Engineer: The target is ferrous iron transport protein A from Sphingobium: MSRAINLSTTPETVQALCVRHNVGISTLEALPEGGCRVVLLNMVGADMVRLKMKDKIIKGTVIRSGQYHARAAGIRPR

The starting nanobody is: QVQLQESGGGLVQAGGSLRLSCAASGNILSGHPNGWYRQAPGKEREFVAAISSGDNTFYADSVKGRFTISRDNAKNTVYLQMNSLKPEDTAVYYCASGASDYWGQGTQVTVSS

All structures and binding outcomes here are computed predictions, not laboratory measurements.

The first round makes Y59L/D101N in the binder, numbered straight along its chain. How does it fare?

Analyst: It ranks better and becomes the current lead. In CDR3, D101 only grazes the target's L41, N42 and M43, whereas N101 hydrogen-bonds to the L41 backbone and rests against N42. An amide can donate a hydrogen bond where a carboxylate cannot, which may explain the gain, though the changes come together. Position 59 in CDR2 stays at the fringe of target L51, and the framework's Y37 and R45 lose contact with target M1.

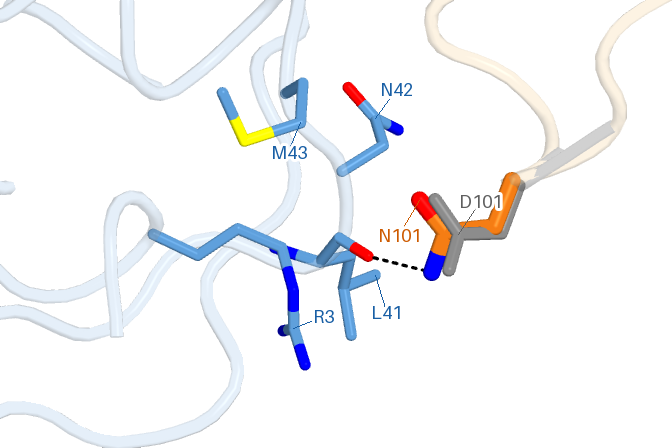
D101N is shown near target R3, L41, N42 and M43, with the old side chain gray, the new one orange and target residues blue. These views use one predicted model apiece and draw its polar contacts as dashes; the description keeps to bonds found in a majority of the models.

Engineer: What about adding P33Q in CDR1 and S52N/S53I/F58Y in CDR2?

Analyst: That comes out ahead in the prediction, and all four carry forward. Q33 keeps proline's contact with target M48, reaches V44 and hydrogen-bonds to the N22 backbone. S52 bonds to and leans on target H21, while N52 bonds to its backbone. I53 settles against N22, which serine hardly reaches. Y58 retains the ring's contacts with target H21, M48 and L51, adding K52 and a hydrogen bond to H21.

Together these gains apparently outweigh the losses: binder G31's backbone bond to N22, Y37's bond to the V44 backbone and N56's contact with H21.

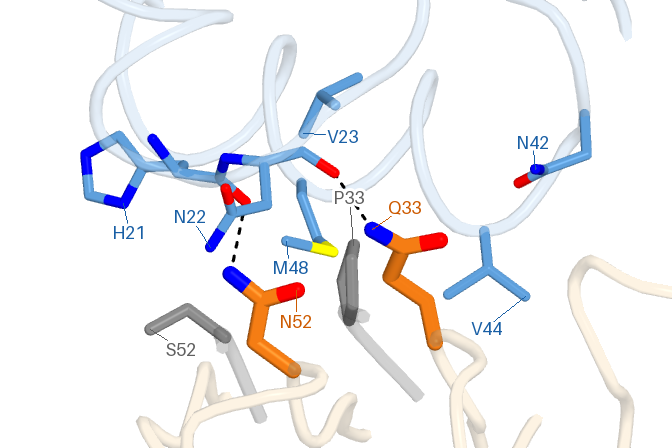
P33Q and S52N appear with target H21, N22, V44 and M48.

Engineer: And Y58I/S97T on that lead?

Analyst: It ranks far worse, with no reliable bound arrangement predicted. Isoleucine has neither the ring that Y58 spreads over the target's helical surface nor the hydroxyl for bonding to H21. That is a plausible cause, but T97 also adds a branch in CDR3 near target V44.

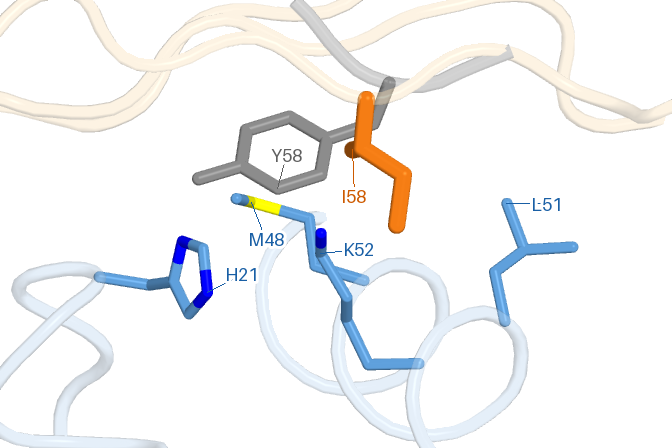
Y58I is drawn beside target H21, M48, L51 and K52.

Engineer: How does G35L/L59A/G98P do?

Analyst: The set is predicted to be strongly deleterious, and the binder cannot be placed with confidence. In the current lead, G35 of CDR1 lies close to target V44, and G98 of CDR3 bonds through its backbone to target N42. Leucine may crowd the first site, while proline restricts the backbone and removes its amide hydrogen at the second.

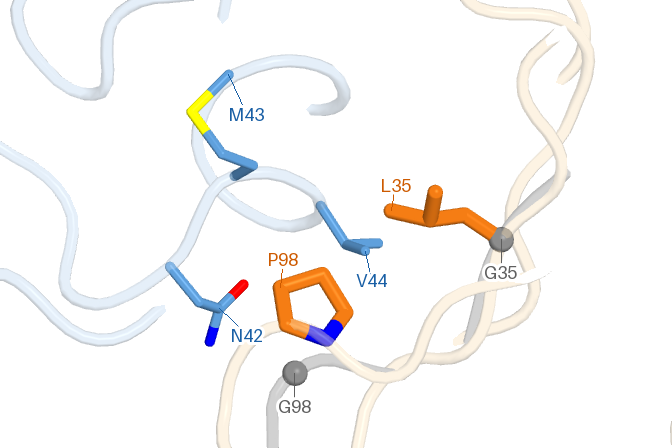
G98P and G35L are laid onto the earlier pose near target N42, M43 and V44.

Engineer: What happens with N52T/L59Y/G98T?

Analyst: It falls far behind in the prediction and has no dependable pose. Threonine at 52 may be too short to reproduce asparagine's bond to the target's H21 backbone. At 98, its branched side chain could disturb the loop beside target N42. Neither effect is isolated.

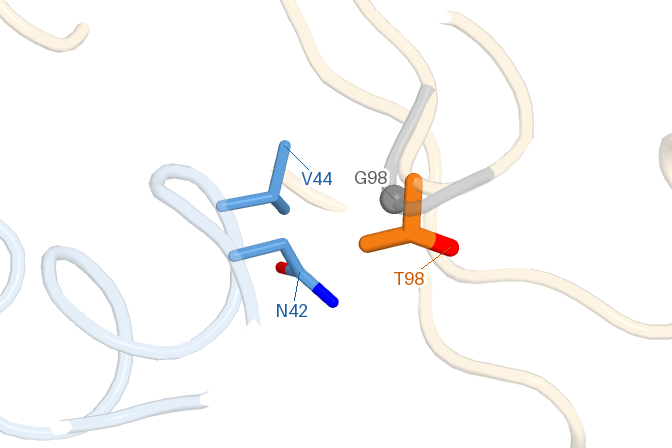
G98T is overlaid on the earlier pose beside target N42 and V44.

Engineer: Where does G35H/Y58M/L59T/G98D land?

Analyst: It is expected to be a much weaker binder, and its placement is uncertain. Methionine keeps position 58 hydrophobic but lacks tyrosine's flat face and hydroxyl for target H21. Both glycines also acquire side chains, near target V44 and N42, so several changes could contribute.

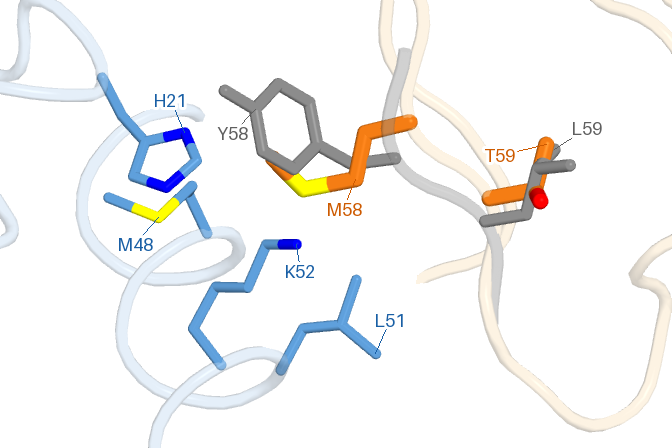
Y58M and L59T are shown with target H21, M48, L51 and K52.

Engineer: What does I53R/Y58F/L59Y give?

Analyst: A far worse ranking, so the current lead stays. R53 lies against target N22 as isoleucine does, and position 59 still only brushes L51. F58 preserves the ring contacts with target H21, M48, L51 and K52 but loses the hydrogen bond to H21. That points to the hydroxyl, although the new charge at 53 or the ring at 59 could also matter.

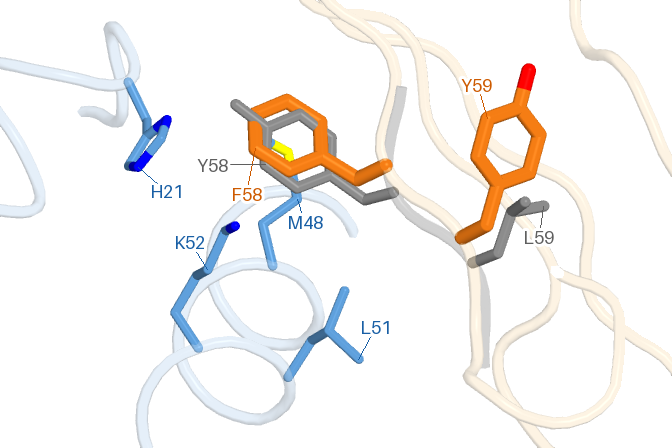
Y58F and L59Y appear alongside target H21, M48, L51 and K52.

Engineer: How about N52D/G98S?

Analyst: This pair comes out far behind in the prediction. D52 loses the bond to the target's H21 backbone and merely skims H21 and M48. Aspartate resembles asparagine in shape but has no side-chain donor for a backbone carbonyl, which may be the trouble. S98 also gives up glycine's backbone bond to target N42, and binder Q33 comes off V44.

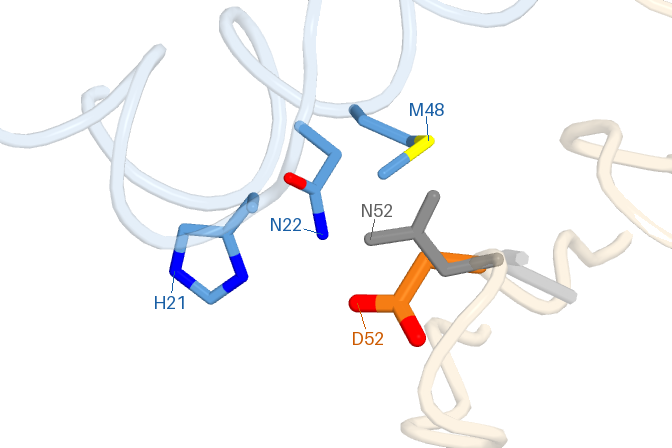
N52D is drawn with target H21, N22 and M48.

Engineer: And if the changes are N52F/L59Y/S97R?

Analyst: The design ranks far worse, and no convincing complex emerges. Phenylalanine's side chain cannot replace the N52 bond to target H21, and arginine puts a long, charged group where a small serine borders the target's hydrophobic V44. Either could disrupt the fit.

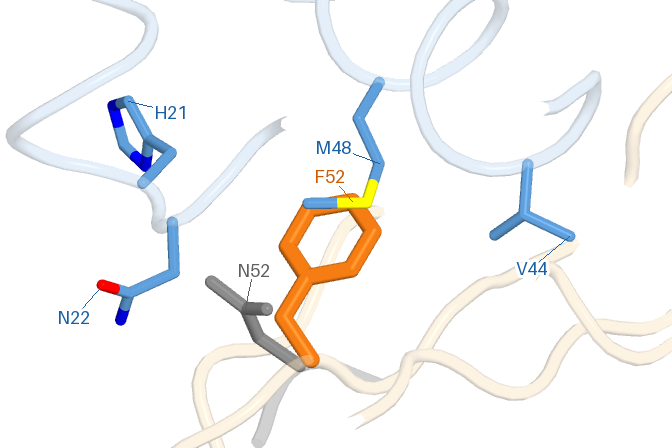
N52F is placed on the earlier pose among target H21, N22, V44 and M48.

Engineer: What comes of G35F/N52S/Y58F/L59D?

Analyst: Much weaker binding is expected, with no trustworthy pose to inspect. Positions 52 and 58 revert to their starting residues, removing the amide and hydroxyl that engage target H21 in the current lead. F35 may also be too bulky beside target V44. The effect of D59 cannot be separated out.

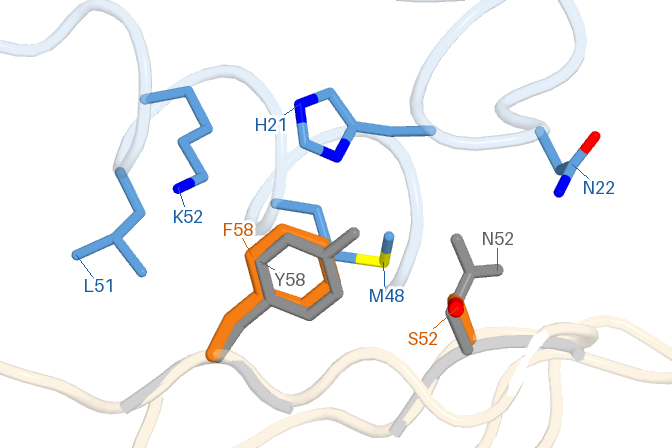
Y58F and N52S are superimposed on the earlier pose with target H21, N22, M48, L51 and K52.

Engineer: How does Y58F/L59F/S97A compare?

Analyst: It is predicted to be strongly deleterious. F58 again keeps the ring's packing while losing the hydrogen bond to target H21. F59 remains marginal at target L51, and A97 loses serine's faint contact with V44. The recurring loss strengthens the case for the tyrosine hydroxyl, though Y58F is not tested alone.

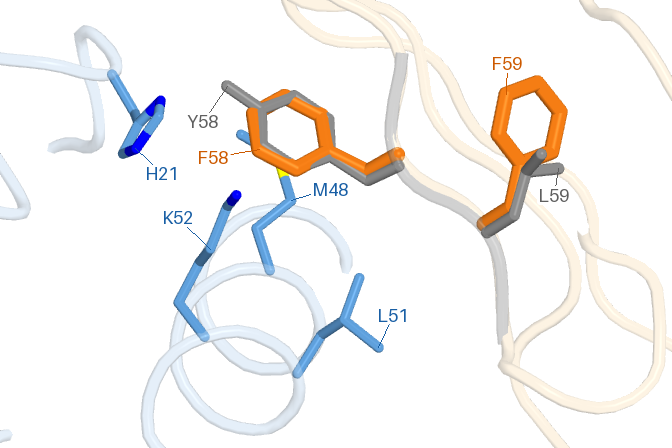
Y58F and L59F are pictured with target H21, M48, L51 and K52.

Engineer: What is the result for I53V/Y58K/A96D?

Analyst: It ranks far below the current lead and yields no reliable binding position. Lysine replaces the aromatic ring with a positive charge near the target's K52, which might repel it. D96 brings a charge into CDR3 near nonpolar target V44, and V53 shortens the side chain that meets N22.

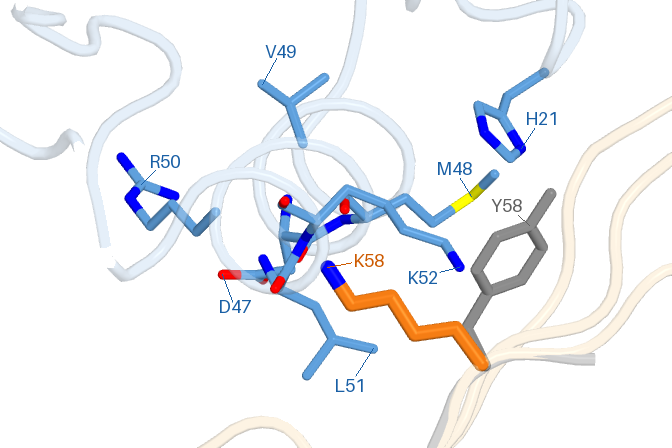
Y58K is laid onto the earlier pose near target H21, D47, M48, L51 and K52.

Engineer: And N52S/Y58V?

Analyst: The prediction puts it far behind. S52 touches target H21 without the backbone bond. V58 still reaches target L51 and K52 but loses H21 and M48, suggesting that valine is too small to span this patch. Binder Q33 gains a bond to the H21 backbone while leaving V44, and the framework's F47 picks up L51, apparently without making up the difference.

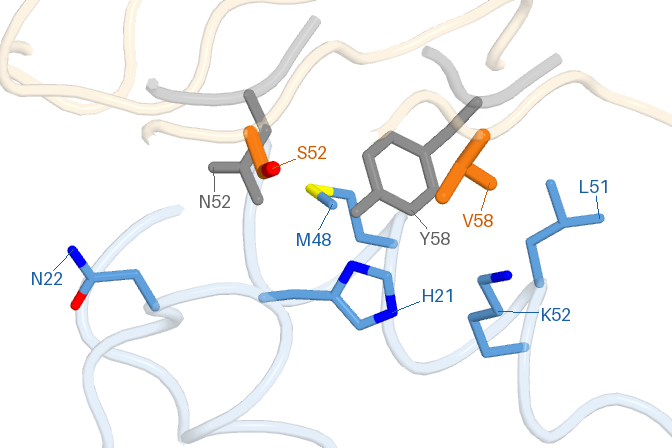
Y58V and N52S are shown near target H21, N22, M48, L51 and K52.

Engineer: How does G35D/Y58Q/L59E/G98T turn out?

Analyst: It is expected to bind much more weakly, and its pose is unresolved. Glutamine can form hydrogen bonds but offers no aromatic face to target M48 and its neighbors. A charge at 35 near target V44 and a branch at 98 near N42 are other possible costs.

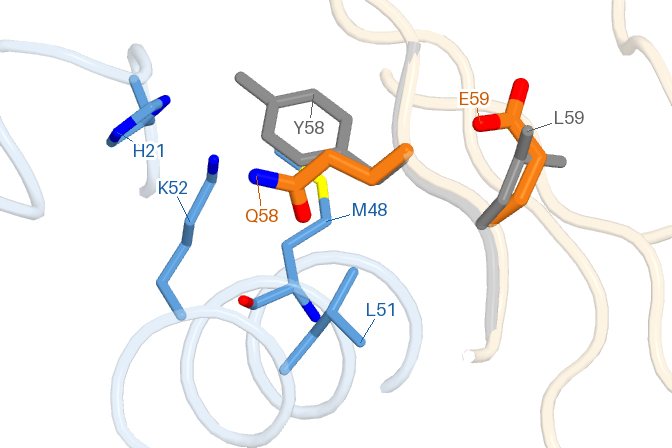
Y58Q and L59E are overlaid on the earlier pose with target H21, M48, L51 and K52.

Engineer: What about G35N/N52Q?

Analyst: It ranks far worse, and the binder shifts on the target. N35 now presses against target V44, while the longer Q52 bonds to target K52 instead of the H21 backbone. The binder's G31 and H32 gain bonds to N22, and F47 meets L51. However, Q33 loses its bond to the N22 backbone, Y58 its bond to H21, and A50 its contact with M48. Extra bulk at either changed position may displace the binder.

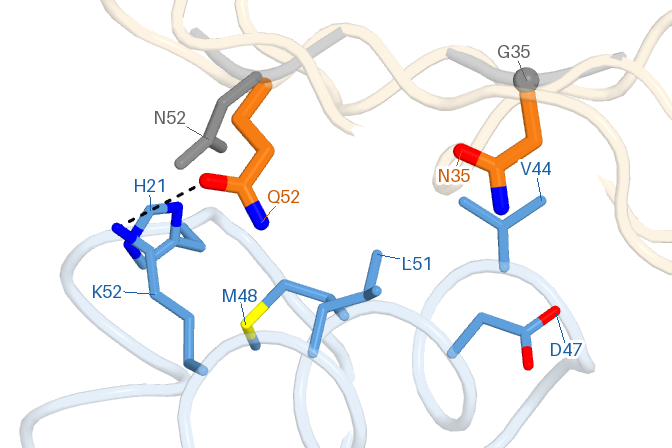
N52Q and G35N appear with target H21, V44, M48 and K52, with the old binder laid onto the new pose.

Engineer: Where does H32Y/G54N/L59D land?

Analyst: It comes out ahead in the prediction and becomes the current lead. Position 32 in CDR1 has no lasting target contact before or after. N54 in CDR2 gains only a glancing contact with target N22, D59 grazes L51 as leucine does, and binder Y58 loses its packing against L51. These contacts do not explain the gain.

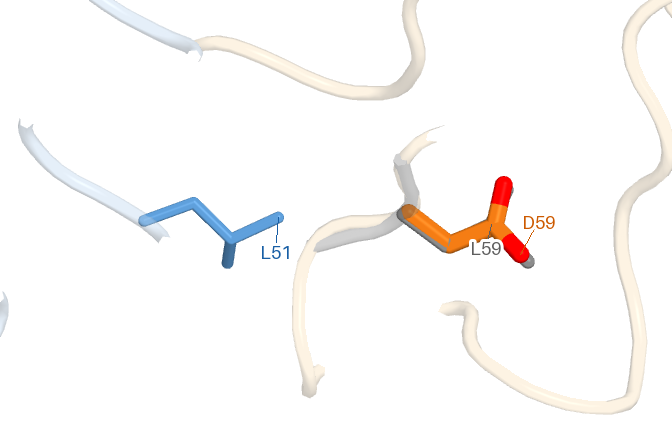
L59D is drawn beside target L51.

Engineer: What does Q33M/G98R do on that lead?

Analyst: It is predicted to be strongly deleterious, leaving no well-defined complex. Methionine might preserve the packing against target V44 and M48, but it cannot supply glutamine's bond to the N22 backbone. G98 only lightly touches target N42 and V44 in this lead, yet arginine could still crowd that spot or alter the loop.

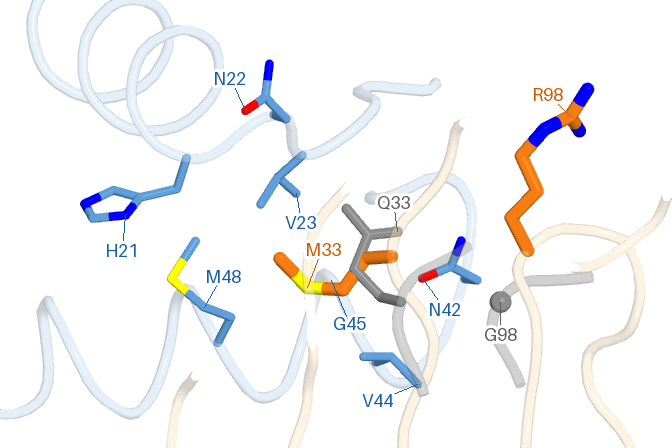
Q33M and G98R are shown with target N22, N42, V44 and M48.

Engineer: Which design is best overall?

Analyst: The lead from round sixteen, which ranks far better than the start and carries H32Y/P33Q/S52N/S53I/G54N/F58Y/Y59D/D101N.

Its sequence is: QVQLQESGGGLVQAGGSLRLSCAASGNILSGYQNGWYRQAPGKEREFVAAININDNTYDADSVKGRFTISRDNAKNTVYLQMNSLKPEDTAVYYCASGASNYWGQGTQVTVSS

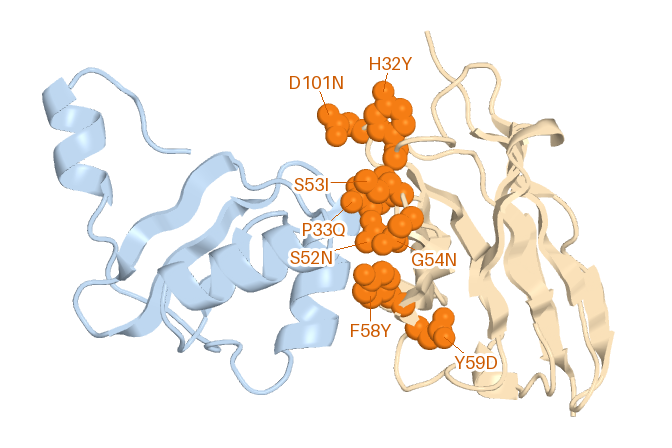
The whole final complex has the target in pale blue and the binder in pale orange, with side chains that differ from the start as orange spheres.

Engineer: So what does this target want from a binder?

Analyst: The predictions favor well-placed hydrogen bonds to target H21 and N22, surrounded by packing on V44 and M48. On the binder, that means glutamine at 33 for the N22 backbone, the shorter asparagine at 52 for the H21 backbone, and tyrosine at 58, whose hydroxyl bonds to H21 while its ring covers H21, M48 and K52. I53 against N22 and A50 against M48 complete this patch.

The modelled interface also draws on the framework. Y37 bonds to target D47 and the M43 backbone, F47 lies against D47, W103 against M43 and R45 against M1, and D61 forms a salt bridge with target K54. These positions are never varied, so their alternatives are unknown. Neutral N101 belongs to a favored pair of changes, and position 59 looks peripheral, with tyrosine, leucine and aspartate each appearing in a lead.

The predictions disfavor designs that replace Q33, N52 or Y58, even with close relatives, or that add side chains at G35 and G98. Designs altering A96 or S97 also fall behind. Because every round combines changes, these preferences are inferences, but they favor keeping the amides and tyrosine around H21 and N22, with small residues at 35 and 96 to 98.